Scientist: The target is actin-related protein 2/3 complex subunit 5 from Marchantiales: MERCNCRVGVERRSVDARKAHRDSRLTWFTPSAKIAPSHFSSFLMADDDDAAPIEAEFVETENSELIIARVENKTRQVERLLRLLQYTQALEIALEDAPTKTRDERCKSANWVLVHRVLMATKDVDGLLTNLNSEYYDLLMKYLYRGLATGDRPTCDQCLRLHEKLTQIAGMGCIMRALADTWNVV

The starting minibinder is: SSSENDPPEIRLFKRRNRKNIRRQKNKVERIIRKIPALTKDEGAKKLKRRFQRFKKTMLAAIAALM

Structure prediction before any mutation:
Amino acid sequence: MERCNCRVGVERRSVDARKAHRDSRLTWFTPSAKIAPSHFSSFLMADDDDAAPIEAEFVETENSELIIARVENKTRQVERLLRLLQYTQALEIALEDAPTKTRDERCKSANWVLVHRVLMATKDVDGLLTNLNSEYYDLLMKYLYRGLATGDRPTCDQCLRLHEKLTQIAGMGCIMRALADTWNVV
Amino acid sequence: SSSENDPPEIRLFKRRNRKNIRRQKNKVERIIRKIPALTKDEGAKKLKRRFQRFKKTMLAAIAALM
């Protein structure tokens, strides 16, 4: 709780989003990415120290089917916003109530696909990030590292562009917080 | 690094912090190892430059954590 005070504002809408069951065995598959599953998936998953303590203490708080339904609803909203060229609004919807507190990789991958869709649709990286509510900076940074782990060249190029600009806006502290947070994983 | 002369609670704090820093370093090193393969062709000059700046930034972030 105390570590994420700056993030508390987004969780209020999805009270049931936290009841997903633990099914994290499929952590390295990304259909559209040319990745080496053993290493990049390990980066997004905690190393040996993180995986063991997290599994022992973690309790799923939301049904995975409810989380998937929320992602599907967000997808419809995002597709409408992208047709209207509202890229920052689309990104905020994709990031809102992201399934960071579940270990079910189906849920995490579903939301990653949505975030990835928005990131790849955007040409004006500067405008996207300048207009983004700062409450989303740390979460977006985590998704950028997930994108870099895919090994997909267009994804990596876009994620590197976004990472550089986000670092200029949010500072090195954003990087440190995103890397250090072993509890809220994307 | 930790000091052998620290009180036990301080040594434990430093040990836990060292473990977290090693974890972060390992995460960054895995990314750094995998991206260069994407930059080997002629069309990858811009990507290679972005990657080199990214690497510098990440190494600075790791140093700041230590």
């Amino acid at each position: 709780m105390e570590r994420c005070n700056c993030r508390v504002g987004v969780e209020r809408r999805s009270v049931d989003a936290r009841k997903a069951h633990r099914d994290s065995r499929l952590t390295w598959f990304t259909p559209s990415a040319k990745i080496a599953p053993s290493h990049f998936s390990s980066f997004l998953m905690a190393d040996d120290d993180d995986a063991a303590p997290i599994e022992a203490e973690f309790v799923e708080t939301e049904n995975s089917e409810l989380i998937i339904a929320r992602v599907e609803n967000k997808t419809r909203q995002v597709e409408r916003l992208l047709r209207l060229l509202q890229y920052t609004q689309a990104l905020e919807i994709a990031l809102e109530d992201a399934p960071t507190k579940t270990r079910d990789e189906r849920c995490k991958s579903a939301n990653w696909v949505l975030v990835h869709r928005v990131l790849m649709a955007t040409k004006d990286v500067d405008g996207l990030l300048t207009n983004l509510n700062s409450e989303y900076y740390d979460l977006l940074m985590k998704y950028l590292y997930r994108g870099l782990a895919t090994g997909d060249r267009p994804t990596c190029d876009q994620c590197l562009r976004l990472h550089e600009k986000l670092t200029q806006i949010a500072g090195m502290g954003c990087i440190m917080r995103a890397l250090a947070d072993t509890w809220n994983v994307v | 690094s930790s000091s052998e002369n620290d009180p036990p609670e301080i040594r434990l704090f430093k040990r836990r912090n060292r473990k977290n820093i090693r974890r972060q370093k390992n995460k960054v090193e895995r990314i750094i190892r995998k991206i260069p393969a994407l930059t080997k062709d002629e069309g990858a000059k811009k990507l290679k430059r972005r990657f080199q700046r990214f690497k510098k930034t990440m190494l600075a972030a790791i140093a700041a954590l230590m």

Colleague: Every structure and outcome here is a model's prediction, not a measurement.

Scientist: Binder K27, in helix 1, rests against target F43. With K27→R, is binding tightened or loosened?

Colleague: Seemingly neither, in the prediction. The arginine only grazes target Y145 and R146, and binder R23 loses its salt bridge to target D50. We keep the starting design.

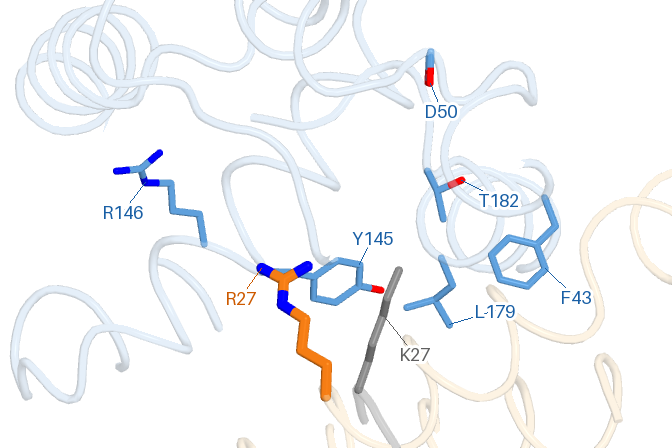
K27→R near target F43, Y145 and R146, with the old side chain gray, the new one orange and target residues blue. Here and below, any dashes link polar atoms that lie close in one sampled model; some don't hold up in repeat predictions, and the text doesn't count them.

Scientist: Binder T39, in helix 1, has no steady target contact. Does T39→Y raise binding?

Colleague: It's predicted to, and this becomes the running best. The tyrosine lies against target R153, D157 and L160 and hydrogen-bonds to D157. Its long ring and hydroxyl probably reach a surface that threonine can't. The binder also shifts, bringing its I35 onto target C156.

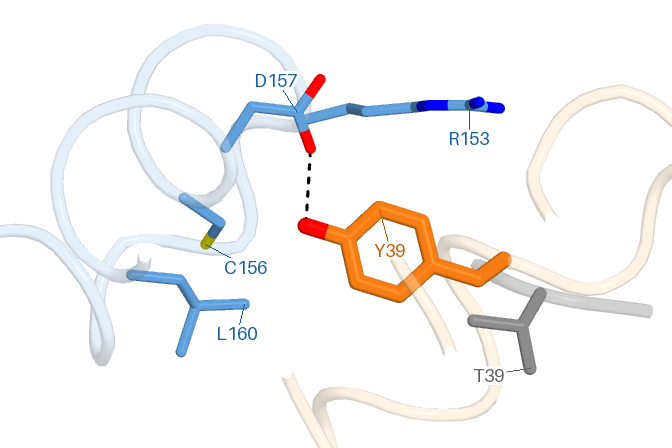
T39→Y with target R153, C156, D157 and L160, the old binder overlaid on the new pose.

Scientist: Binder F51, in helix 2, just brushes target L160. Is F51→W a help, a hindrance or neither?

Colleague: A predicted hindrance. Tryptophan gets no better hold on L160, and binder I35 leaves target C156. The larger ring may disturb how the helices sit.

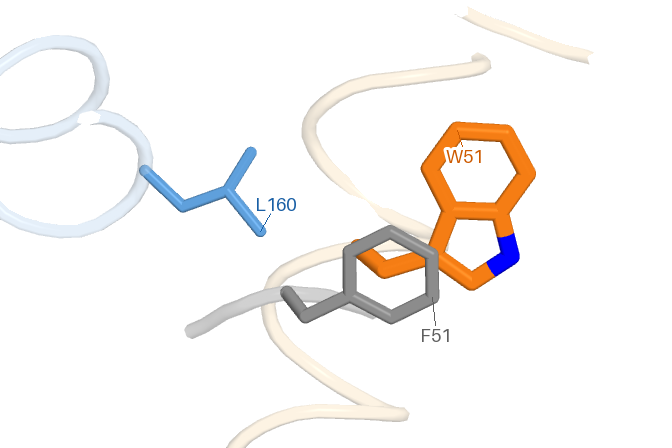
F51→W beside target L160.

Scientist: Binder L38, in helix 1, packs against target G151 and C156, and its backbone hydrogen-bonds to target R153. What is the impact of L38→M?

Colleague: Predicted binding strength decreases. Methionine keeps those contacts, though binder I35 loses target C156. Perhaps branched leucine fits this spot better than a longer, more flexible chain.

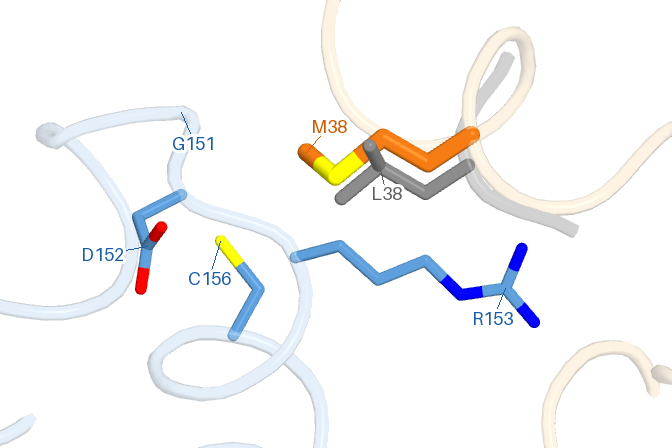
L38→M with target G151, R153 and C156, the old binder overlaid.

Scientist: Binder N5, in the opening loop, has no lasting target contact. Would you expect N5→Q to bind less well than the running best?

Colleague: No, comparable binding is expected. Glutamine also stays clear of the target, and we keep N5.

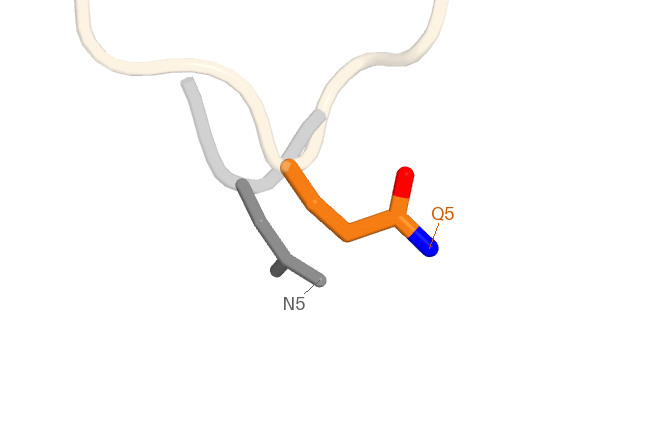
N5→Q, the old binder overlaid, with no target residue close enough to draw.

Scientist: Binder I31, in helix 1, sits on target L148 and A149. Does I31→T tighten or loosen binding?

Colleague: Neither, by the look of the prediction. Threonine holds only L148, but binder I35 moves from target C156 onto L148, which may compensate. I31 stays.

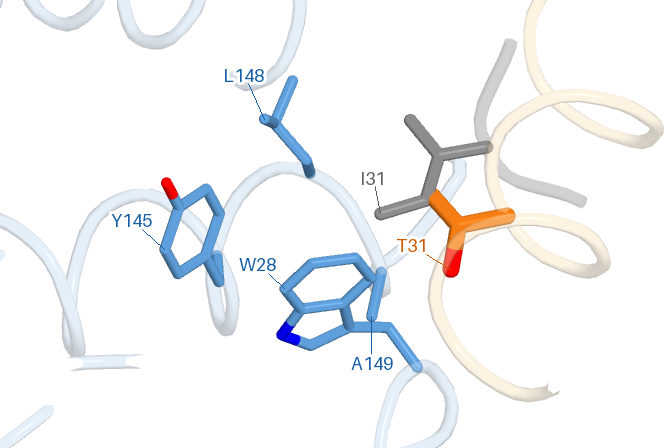
I31→T with target Y145, L148 and A149.

Scientist: Binder N20 touches target T182, binder Y39 holds target R153, D157 and L160, and binder R53 pairs with target E164. Does N20→S/Y39→R/R53→K raise binding?

Colleague: It doesn't; predicted binding falls. On the binder, S20 scarcely reaches target A180, K53 keeps the salt bridge, and R39 has no stable contact. Losing the tyrosine is a plausible cause, but this candidate can't separate the changes.

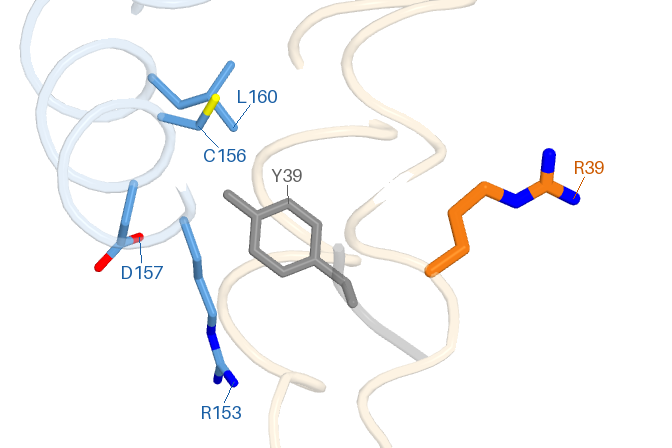
Y39→R with target R153, C156, D157 and L160.

Scientist: Binder L65, at the end of helix 2, packs against target W28, M176 and L179. What's your verdict on L65→Y?

Colleague: A hindrance, the model suggests. Tyrosine keeps M176 and hydrogen-bonds to the backbone of target G173, but gives up W28 and L179. The new bond apparently doesn't repay the lost hydrophobic packing.

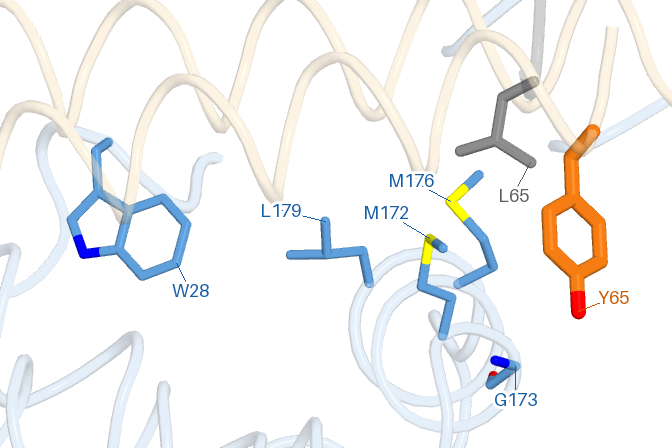
L65→Y with target W28, G173, M176 and L179.

Scientist: In the running best, binder R23 in helix 1 has no steady partner. How does R23→G affect binding strength?

Colleague: It's predicted to be unaffected. Glycine makes no contact either, and the arginine seems dispensable in this design, though we keep it.

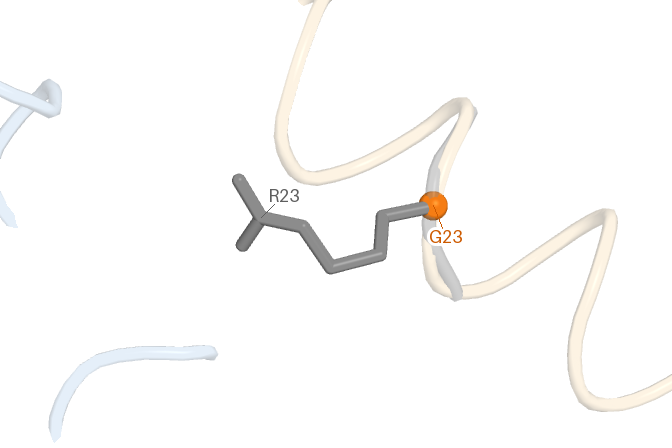
R23→G, the old binder overlaid, with no target residue in range.

Scientist: Binder E9, early in helix 1, also lacks a firm target contact. Should E9→A bind less well than the running best?

Colleague: No, similar binding is anticipated. Alanine stays off the target too, so this charge likely matters little. E9 remains.

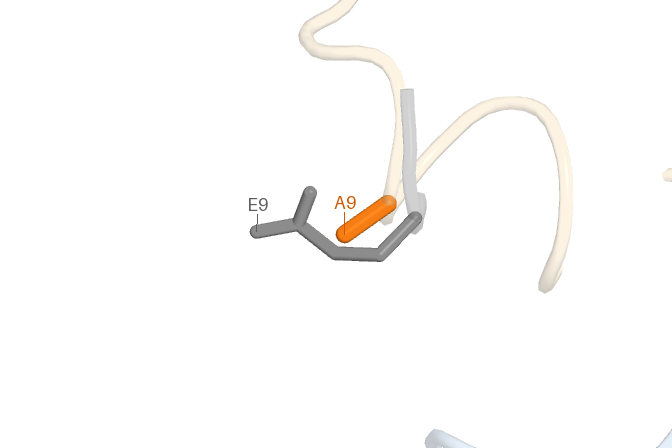
E9→A, the old binder overlaid, with no target residue near enough to show.

Scientist: Back to binder Y39, lying on target R153, D157 and L160. Is binding tightened or loosened by Y39→S?

Colleague: Loosened, as modelled. Serine makes no lasting contact, and binder L38 slips off target G151. With threonine and arginine also failing to engage, I infer that a hydroxyl or length alone isn't enough, and the ring matters.

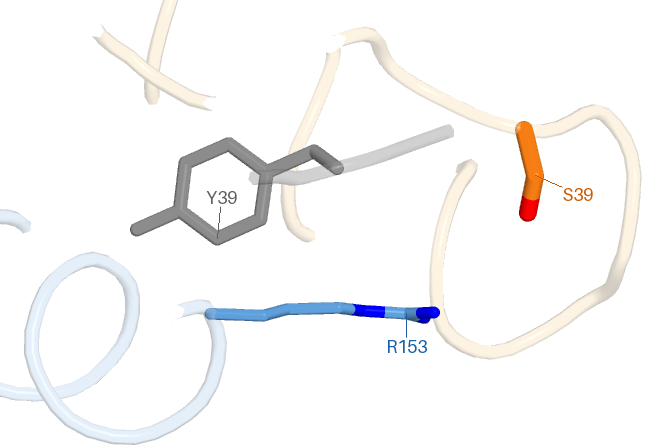
Y39→S near target R153, the old binder overlaid.

Scientist: Binder N20, in helix 1, rests on target T182. Does N20→R raise binding?

Colleague: It does in the prediction, giving a new running best. Arginine rests on T182 as well, so the contacts don't explain the gain.

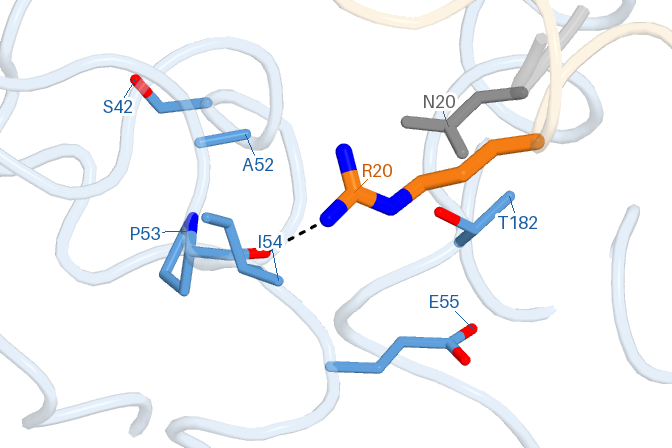
N20→R with target S42, E55 and T182.

Scientist: Binder E42 in the connecting loop and K48 in helix 2 have no steady target contacts, while binder A60 grazes target M172. Is E42→D/K48→D/A60→E a help or a hindrance?

Colleague: Neither, really, as computed. Binder D42 forms a salt bridge with target R153, D48 makes no contact, and E60 still just grazes M172. Binder I10 and F13 leave target F29, so gains and losses may cancel. None of these changes carries forward.

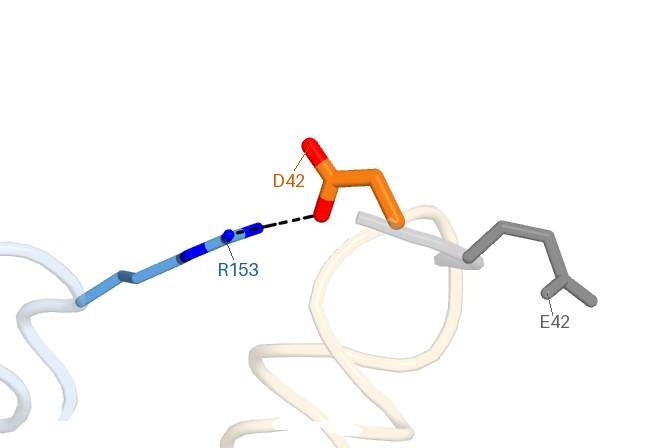
E42→D beside target R153.

Scientist: Binder L38 sits against target G151, R153 and C156. What does L38→K do to binding strength?

Colleague: Predicted strength drops sharply. Lysine holds none of those contacts, and even the backbone hydrogen bond to R153 goes. A positive charge probably suits neither this nonpolar spot nor the neighbouring target arginine. As with methionine, leucine looks the better fit.

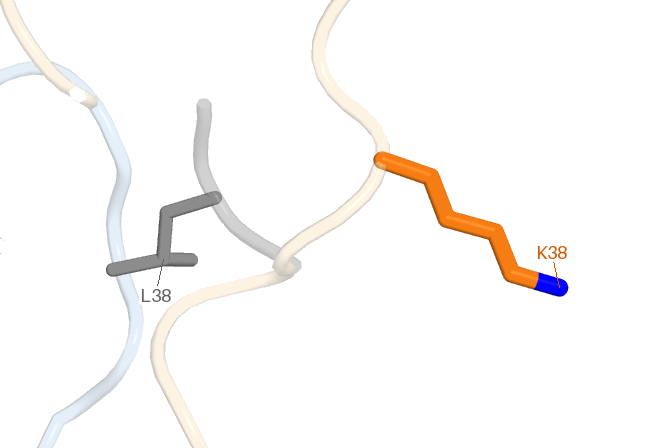
L38→K, the old binder overlaid, with no target residue within drawing range.

Scientist: Binder K27 and P36, both in helix 1, have no stable target contact at this point, and binder A60 brushes target M172. Would you expect K27→R/P36→L/A60→E to bind less well than the running best?

Colleague: No, better binding is expected, and this becomes the running best. Binder R27 skims target K142, Y145, R146 and L179, L36 makes no contact, and E60 only brushes M172. Elsewhere, binder I35 settles onto target L148 and L160, and binder R20 hydrogen-bonds to the backbone of target A180. Replacing proline may steady the helix, but no candidate isolates that change.

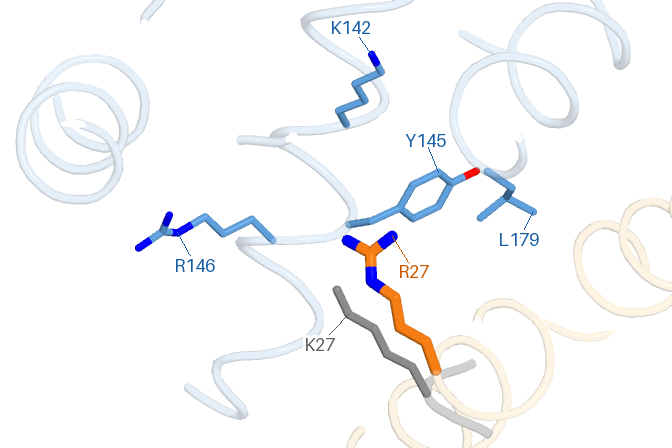
K27→R with target K142, Y145, R146 and L179, the old binder overlaid.

Scientist: Binder Q24, in helix 1, now lies against target T182. Does Q24→V tighten or loosen binding?

Colleague: It loosens it greatly, judging by the prediction. Valine packs against target M176, L179 and A180, but binder R20 loses target A180 and T182, and binder V28 leaves L179. The short hydrophobic side chain may draw the helix into a poorer position.

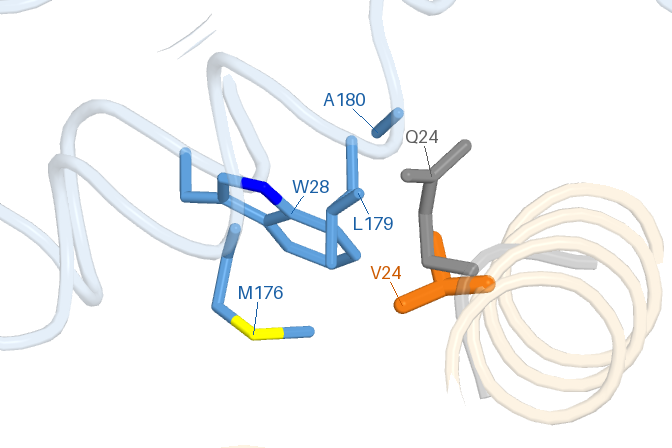
Q24→V with target M176, L179 and A180.

Scientist: Binder S1, at the chain's tip, has no steady target contact. Does S1→G raise binding?

Colleague: It doesn't; predicted binding is flat. Glycine doesn't engage the target either, so S1 stays.

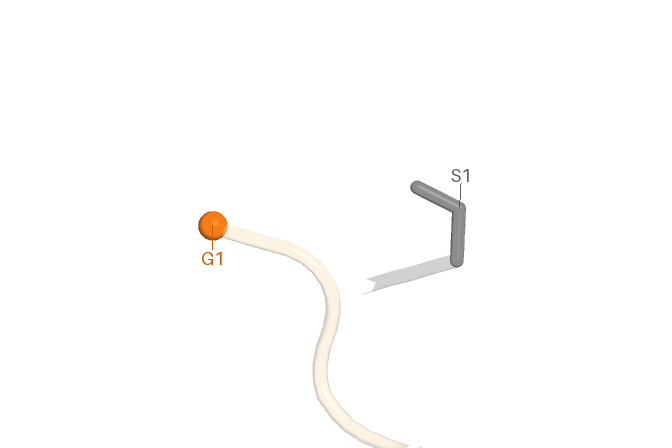
S1→G, the old binder overlaid, with no target residue nearby to draw.

Scientist: Which design is best overall?

Colleague: The one carrying N20→R/K27→R/P36→L/T39→Y/A60→E. It's predicted to bind far better than the start, with a confidently modelled interface: SSSENDPPEIRLFKRRNRKRIRRQKNRVERIIRKILALYKDEGAKKLKRRFQRFKKTMLEAIAALM

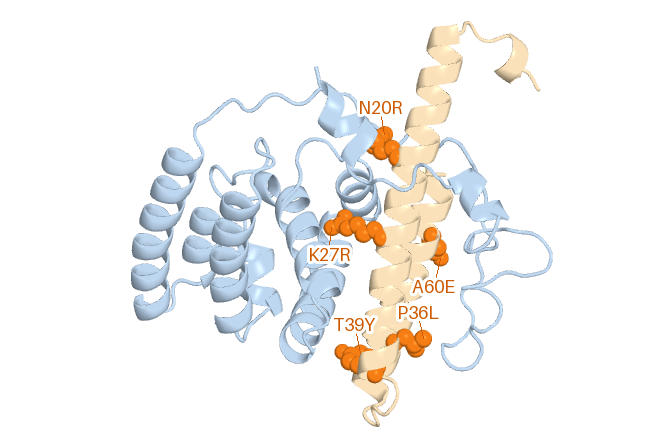
The final complex, with the target pale blue, the binder pale orange and the side chains that differ from the start as orange spheres.

Scientist: So what does this target want from a binder?

Colleague: The predictions favor two helices laying nonpolar side chains along its helical surface. Binder I31, I35 and F54 gather around target L148, with I35 and F54 also reaching L160. Binder V28, M58, A61, I62, A64 and L65 cover target I175, M176 and L179. At one end, they favor leucine at binder position 38, against target G151, R153 and C156, and tyrosine at 39, whose ring packs while its hydroxyl bonds to target D157. At the other, they favor arginine at 20 and glutamine at 24, beside target T182. Salt bridges line the edge, from binder E42 to target R153 and from binder R50 and R53 to target E164, though their worth isn't tested alone.

The predictions argue most strongly against lysine at binder position 38 and valine at 24. They also disfavor methionine at 38, serine at 39, and bulkier rings at 51 and 65. The changes tried at 1, 5, 9 and 23 make little difference, and a new contact is no sure gain when it displaces existing ones.